Student: The target is the glucose-1-phosphate adenylyltransferase subunit GlgD from Cetobacterium.

Target sequence: MLTNYIGIISSFESRSLLKTLTLHRGISTVPIAGKYRAIDFPLSYMINAGIKTINVLTNKSCRSLRTHLDVSKSWGLNRKSGGLVIHNDDLPTDAELLMANFNDLWQSHEDMVVIAPTYMICNINLKKAMEFHELSDADVTVIYKNISEPSDAFIGCDILDFNERNILTRVCDNFSPKKNINISTEVFLIKKDLLFSLLLSRPNREIALKDIIYRSKNNLNIKGFEHKEYLSCLNSLGNYFKTNMDMIKTTNLKEVFFNENRPIFSKIKDSIPTHYLNGADVKNAIISNECSIKGKVTNSVLSRYVTIEAGAEVENCIILQSCTIKSGAVLKNTIVDKEVIVEEGKSEGHFAYPLVIQKNM

Starting minibinder: DDDDDDIKYFLDQMLSMLDFMAKKLEKKGDDSSSGKKLKMMISKIEKMIKKMKKKPKKNKKKFKKLQKLFLKLVKLFFKYMKKNN

Co-folded model of the target and the binder:
């Protein structure tokens, strides 16, 4: 089904809070739940809403992003009249990058735009949000989640205050855990001509796209649409770790990834099933294809091509692609970045926060 | 003074967009009244931008008036290209 919306995914690197995990990859390509990447979420919920044309804005090396997206068949975007376009340039903001490439958005036949970030992990029902926007008198719809209990999971996110008419009145930074706050997903629905009007009227070159839109609350009606399902933000290594661990729970996995009406896609590869060999002991774990398991894996997330040798123990870990955990190694509360060999008999772990092991460490 | 640098940048960006619009209109070869009106607005705004760049003193009031006129042109061009696509 065709929709009158074009997608913009902002993969602007303003969130280096993942430390060494984003040293050689952008946030958009950080692994989630084994085989997925952060960008798979906005790509999927845009495609599920019938969006045919998506522009990705990125200011970092995009080699891993381009490799991840090369199999456009799995995304349903390899069409003559639409597709996936990546704009990559070293500009100060996503707004500047968008304007440097304005012709693609300008020339499209769609009248409406959806804007989404890559670091908000959620499965938005965009069809419902589009219906809400079309039936309301809103100039802009912003998607948010109400967080009832204090949590540090959303520190650094935008808090949205709405009046009794559901009109945005205030935006502020979330500096500390608070009760009953509305966290912006940074997903916006807006008419294309209105978006250009805002961009062309921006106060300076340093303002980000989301803040250009928020600033318009003084002259325009911005209304909220509530996302009630799972939301997390990749704003720290702790939250990255927690996000992956949340997906081990079958209810979260089904709600987010295997939603029957709104599945999350990733690139499709021919793959050999994981081999569970004599001595394997796997409990409460996500195990991707192409793994070889002879040891103990508990409460962990394994990417593809991971080898767990006999006598190795892995508990509360995220093991990224192509890692080998040698015999007798014991890992707890650890993120092992891609292509790492954890030596025989090594013991690693932290009790208070996840340890990150990278190649040559 | 950061405002002066930003105004110069935005004026250059407007010129780039005017060039894009002019080339698109030229390729279509549209001699209709609406096509001619757009070409006249582009030329007028281009002259206003060039005059503003020659004056070293910033004039935020004149720049805001120019922005409004430019936004009007962009909206008209957007509608024109949609109809003729």
């Amino acid at each position: 089904m065709l929709t009158n919306y074009i997608g913009i995914i902002s993969s602007f690197e303003s969130r280096s809070l993942l430390k060494t995990l984003t040293l050689h990859r952008g946030i958009s390509t950080v692994p989630i739940a084994g085989k997925y990447r952060a960008i798979d979420f906005p790509l999927s919920y845009m495609i599920n809403a019938g969006i045919k044309t998506i522009n990705v804005l990125t200011n970092k090396s995009c080699r891993s992003l381009r490799t991840h997206l090369d199999v456009s068949k799995s995304w349903g975007l390899n069409r003559k009249s639409g597709g996936l376009v990546i704009h990559n340039d070293d500009l100060p903001t996503d707004a500047e990058l968008l304007m440097a490439n304005f012709n693609d958005l300008w020339q499209s036949h769609e009248d409406m735009v959806v804007i989404a970030p890559t670091y908000m992990i959620c499965n938005i029902n965009l069809k419902k949000a589009m219906e809400f926007h079309e039936l309301s008198d809103a100039d802009v719809t912003v998607i948010y989640k109400n967080i009832s209990e204090p949590s540090d999971a959303f520190i650094g996110c935008d808090i949205l205050d709405f009046n009794e008419r559901n009109i945005l009145t205030r935006v502020c930074d979330n500096f500390s855990p608070k009760k009953n706050i509305n966290i912006s997903t940074e997903v916006f629905l807006i008419k294309k001509d209105l978006l250009f009007s805002l961009l062309l009227s921006r106060p300076n070159r340093e303002i980000a796209l989301k803040d250009i839109i928020y600033r318009s609350k003084n002259n325009l009606n911005i209304k909220g649409f509530e996302h009630k399902e799972y939301l997390s933000c990749l704003n720290s290594l702790g939250n990255y770790f927690k996000t992956n661990m949340d997906m081990i729970k079958t209810t979260n996995l089904k709600e987010v990834f295997f939603n029957e009406n709104r599945p999350i896609f990733s690139k499709i590869k021919d793959s050999i099933p994981t081999h569970y060999l004599n001595g394997a002991d796997v409990k409460n774990a996500i195990i991707s294809n192409e793994c070889s398991i002879k040891g103990k894996v508990t409460n962990s997330v394994l990417s593809r091509y991971v080898t767990i040798e006999a006598g190795a123990e892995v508990e509360n870990c995220i093991i990224l692609q192509s890692c080998t955990i040698k015999s007798g190694a014991v890992l707890k509360n650890t993120i092992v970045d891609k292509e790492v060999i954890v030596e025989e008999g090594k013991s690693e772990g932290h009790f208070a926060y996840p340890l990150v092991i990278q190649k040559n460490m | 003074d950061d405002d002066d640098d930003d105004i110069k940048y935005f004026l250059d960006q407007m010129l780039s967009m005017l060039d894009f619009m002019a080339k698109k209109l030229e390729k279509k070869g549209d001699d209709s009244s609406s096509g001619k009106k757009l070409k006249m607005m582009i030329s007028k705004i281009e002259k206003m931008i060039k005059k503003m760049k020659k004056k070293p003193k910033k004039n935020k009031k004149k720049f805001k008036k120019l922005q409004k006129l430019f936004l009007k042109l962009v909206k008209l061009f957007f509608k024109y290209m949609k109809k003729n696509n």

Tutor: Every structure and every shift in binding here comes from computation, and none is confirmed by experiment.

Student: What happens when the binder gets K24E, Q67H and K82W?

Tutor: Predicted affinity is lower, and the mutant has no reliable pose. In the parent, K24 only grazes target Q107, Q67 hydrogen-bonds to the backbone of target L200, and K82 forms a salt bridge with target D111. Tryptophan cannot supply that charge pair, but any of the edits could be responsible.

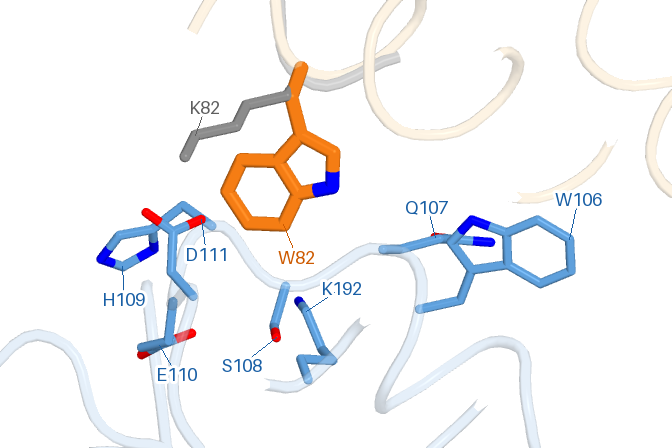
K82W overlaid on the parent's pose near target H109, E110 and D111, with the old side chain gray, the new one orange and target residues blue. Throughout, dashed lines are the polar contacts of just the one model drawn; the description keeps to bonds found in a majority of the models.

Student: How about D6R, V74T and F78M?

Tutor: They are expected to hurt badly, leaving no dependable pose. On the binder's third helix, V74 and F78 both lie against target W106, and V74 also meets L200. Threonine adds polarity there and methionine removes a ring. D6R, meanwhile, puts positive charge near target R205. Their effects cannot be separated.

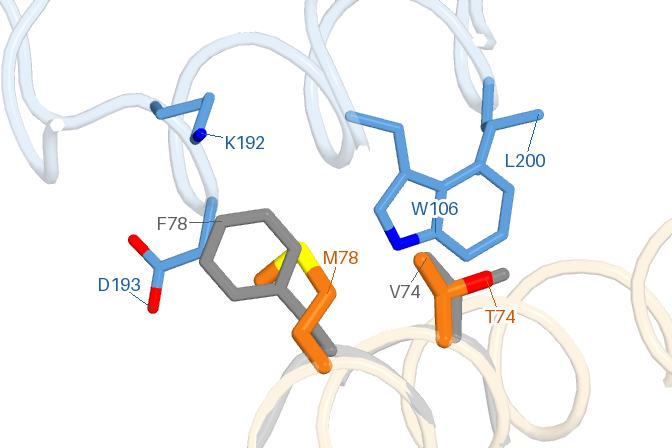
F78M and V74T overlaid on the parent's pose, with target W106, K192, D193 and L200.

Student: And F10E alone?

Tutor: The mutant is far less likely to bind, by the model, and its placement is uncertain. F10, on the first helix, rests against the target loop residues R202, N204 and R205. Glutamate might seem a match for arginines, but this spot apparently needs the ring's broad surface more than an opposite charge.

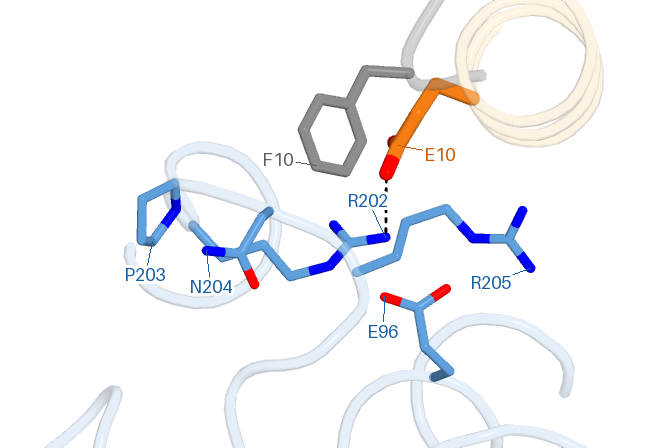
F10E beside target R202, N204 and R205.

Student: What does F20S do?

Tutor: It is predicted to boost binding, so this mutant becomes the parent. The phenylalanine, on the first helix, leans on target F102, N103 and Q107. Serine still touches F102 and makes hydrogen bonds to N103, W106 and Q107. A small hydroxyl probably suits this partly polar patch better than a bulky ring.

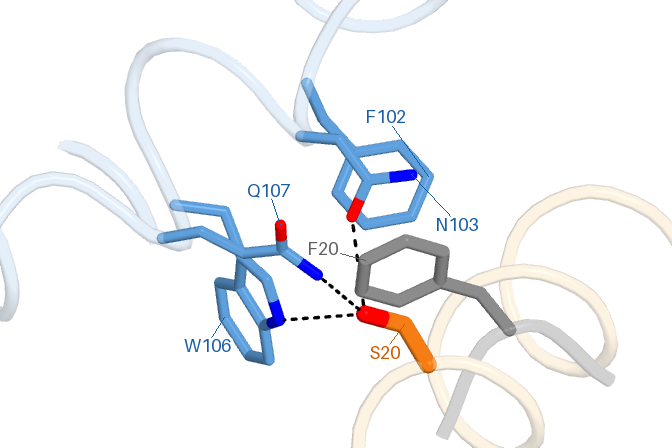
F20S among target F102, N103, W106 and Q107.

Student: What about F77L with M81K?

Tutor: The pair is computed to be unfavorable. L77 keeps the contact F77 has with target W106, using a smaller side chain. Unlike M81, K81 reaches target W106, Q107 and the S108 backbone, but sits near the like charge of K192. Binder M17 also loses W106, and S20 loses its bond to Q107. Repulsion or looser packing may outweigh the new contacts.

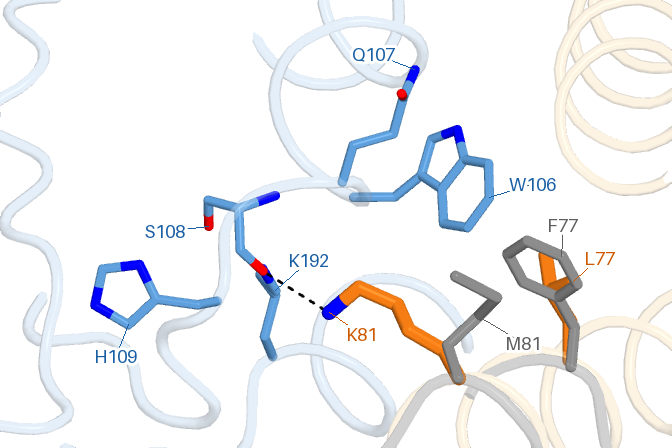
M81K and F77L near target W106, Q107, S108 and K192.

Student: How does S20Y fare?

Tutor: It is expected to hurt. Tyrosine presses against target F102, N103 and W106 but makes none of serine's hydrogen bonds. Its hydroxyl sits at the far end of a ring, presumably out of position for them.

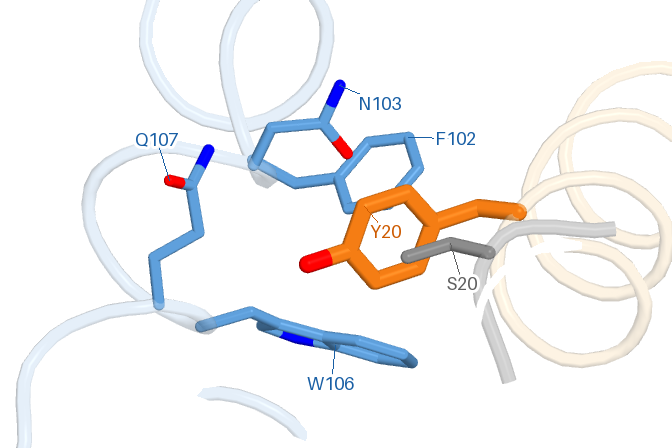
S20Y with target F102, N103, W106 and Q107.

Student: And S16R together with N85R?

Tutor: Predicted affinity is higher, and both edits carry forward. S16, on the first helix, hardly reaches target F102, while R16 lies against it. At the binder's tail, N85 has no stable partner, while R85 forms a salt bridge with target D111. Binder Y9 also gains packing on target E96. Arginine's reach plausibly helps at both sites, though neither edit is tested alone.

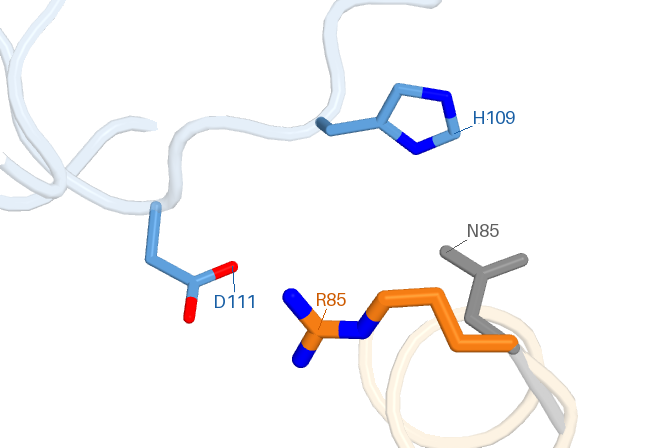
N85R near target H109 and D111.

Student: What comes of F10L and F77L?

Tutor: They are predicted to diminish binding. L10 only brushes target R202, where F10 covers R202, N204 and R205. L77 still meets target W106. The visible loss is at position 10, suggesting that hydrophobicity alone cannot replace the ring, although F77L may contribute.

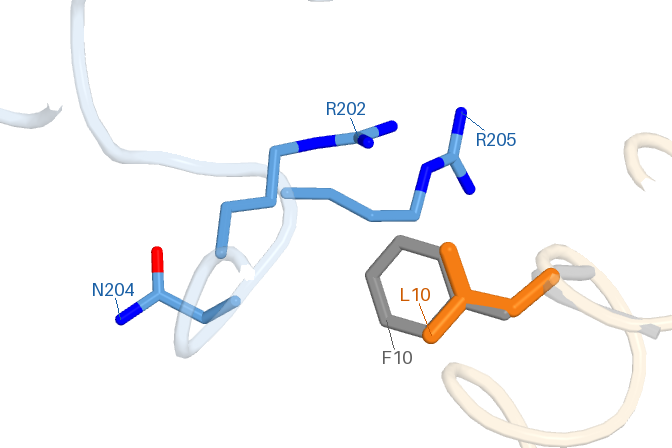
F10L beside target R202, N204 and R205.

Student: What about M17K?

Tutor: It is computed to be strongly unfavorable, and no trustworthy pose emerges. M17 extends from the first helix into a hydrophobic patch formed by target M99, F102, W106, F196 and L200. Lysine is similarly long and flexible, but would likely bury a charge there without a partner.

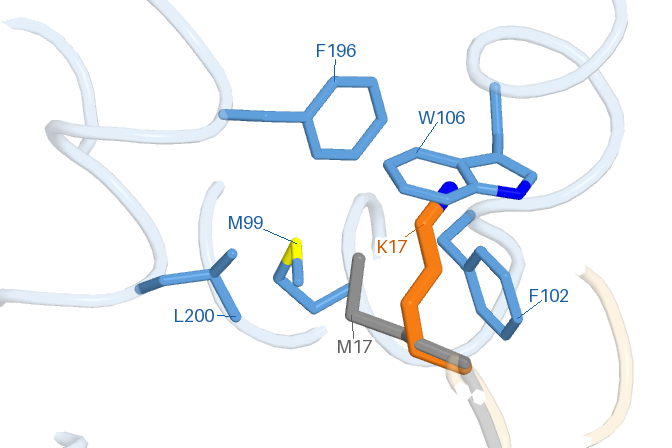
M17K overlaid on the parent's pose among target M99, F102, W106, F196 and L200.

Student: How do K24E, Q67R and L71I do?

Tutor: This mutant is more likely to bind, by the model, and becomes the parent. E24 skims target Q107 as K24 does. R67 keeps glutamine's contact with target S201 but drops its bond to the L200 backbone. I71, like leucine, sits on target S197 and L200. Binder S20 loses its bond to Q107. These contacts do not explain the gain.

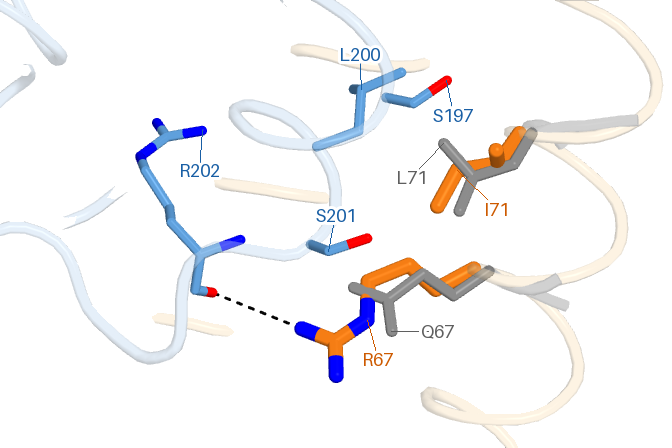
L71I and Q67R near target S197, L200, S201 and R202.

Student: And D6E by itself?

Tutor: Predicted affinity is essentially unchanged, so the parent stays. Near the start of the first helix, either acidic side chain lies against target R205, and the extra length brings no evident benefit.

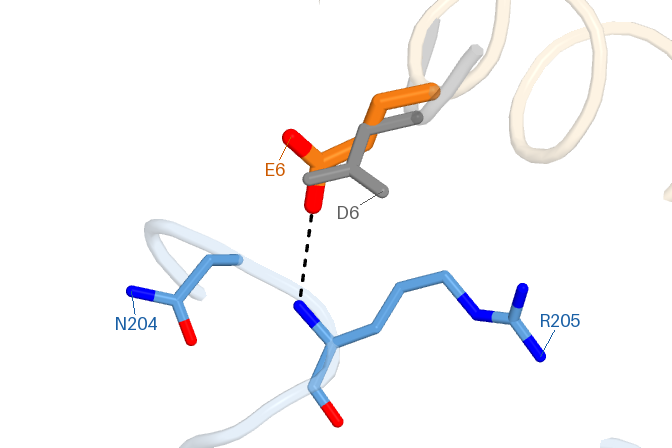
D6E beside target N204 and R205.

Student: What if D6E comes with F78W and R85Q?

Tutor: That combination is expected to hurt greatly. E6 gains a salt bridge to target R205, but Q85 gives up arginine's bridge to target D111 and its packing and backbone bond at H109. W78 retains target W106, K192 and D193 yet loses F196. Binder M17 loses F196 too, and S20 its bond to W106. Since D6E alone is neutral, suspicion falls on the bulkier ring and the uncharged tail.

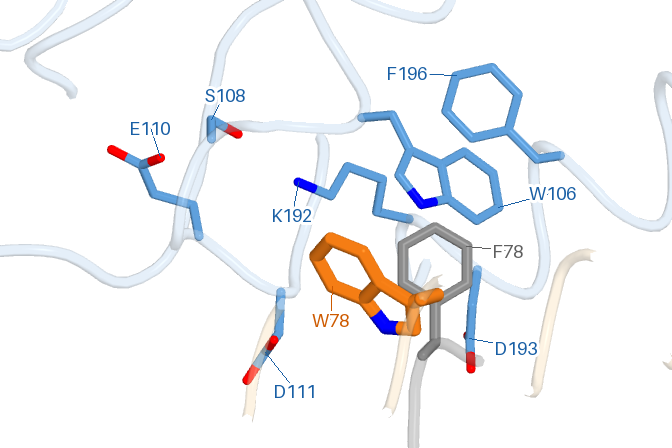
F78W with target W106, K192, D193 and F196.

Student: What about M21I, R67K and R85K?

Tutor: Predicted affinity is lower, conservative as the edits are. I21 stays on target W106, like methionine, but K67 has only glancing contact with target S201, where R67 packs. K85 keeps the D111 bridge and the H109 backbone bond on the target, yet no longer packs against H109. Binder M17 also loses target F196. Arginine's flat end may offer surface that lysine lacks, though M21I could share the blame.

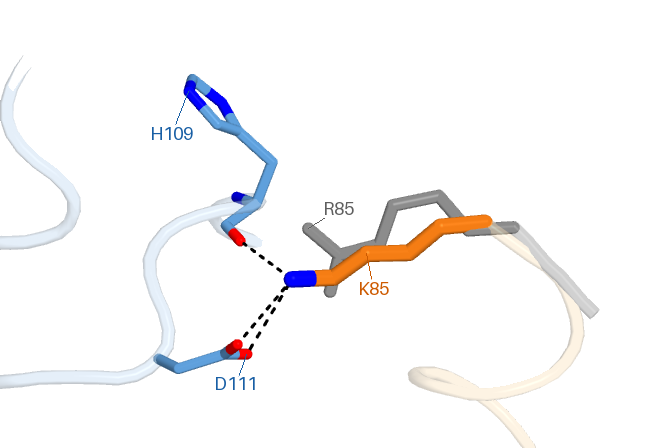
R85K near target H109 and D111.

Student: How about Y9D with F70L?

Tutor: They are predicted to diminish binding sharply. Y9 hydrogen-bonds to target E96 and packs against E96 and R205. D9 forms a salt bridge with R205 but abandons E96, and neighboring binder F10 comes off the target loop. L70, like F70, touches target L200. The new charge pair seems a poor trade for the aromatic packing, but F70L may matter too.

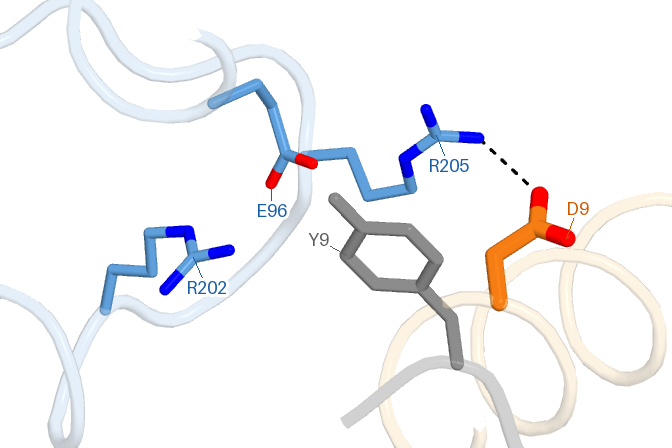
Y9D with target E96, R202 and R205.

Student: And S20I, F77E and F78W?

Tutor: By the model, the mutant is much less likely to bind, and it has no convincing pose. All three positions contact target W106 in the parent. Isoleucine lacks serine's hydroxyl, glutamate puts a charge against the target's ring, and tryptophan may crowd the space F78 fills. Any of these could contribute.

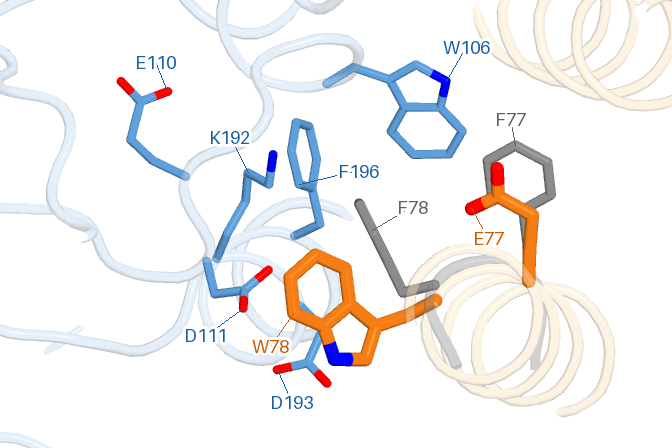
F78W and F77E overlaid on the parent's pose near target W106, K192, D193 and F196.

Student: Which design comes out best overall?

Tutor: The one carrying S16R, F20S, K24E, Q67R, L71I and N85R. Its predicted affinity is far higher than the starting design's, and its interface is modelled with confidence.

Final sequence: DDDDDDIKYFLDQMLRMLDSMAKELEKKGDDSSSGKKLKMMISKIEKMIKKMKKKPKKNKKKFKKLRKLFIKLVKLFFKYMKKNR

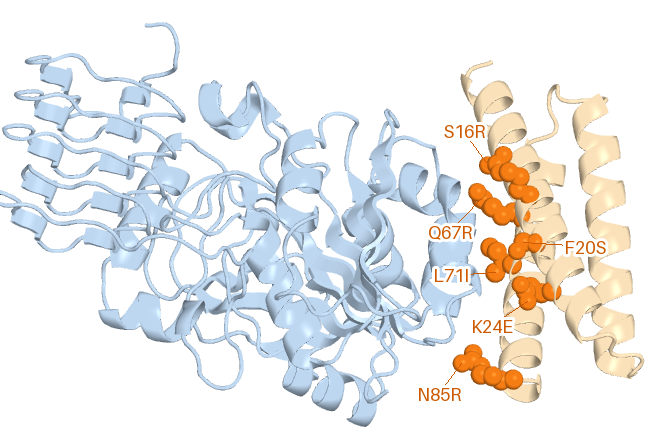
The whole final complex, with the target pale blue, the binder pale orange and side chains that differ from the start as orange spheres.

Student: So what does this target want from a binder?

Tutor: The predictions favor a hydrophobic core around target F102, W106, F196 and L200, supplied by binder M17, M21, F70, I71, V74, F77 and F78. They also favor aromatics at binder positions 9 and 10, against target E96 and the R202 to R205 loop, and a small hydrogen-bonding serine at 20, facing target N103 and W106. At the edges, they lean toward arginines at 16 and 67 and positive charges at 82 and 85 for target D111, though that evidence comes from combined edits.

The clearest things to avoid are a charge at 17, an acid in place of the ring at 10 and a bulky ring at 20. Less certainly, the predictions disfavor replacing F77 or F78, or trading aromatic packing for a salt bridge.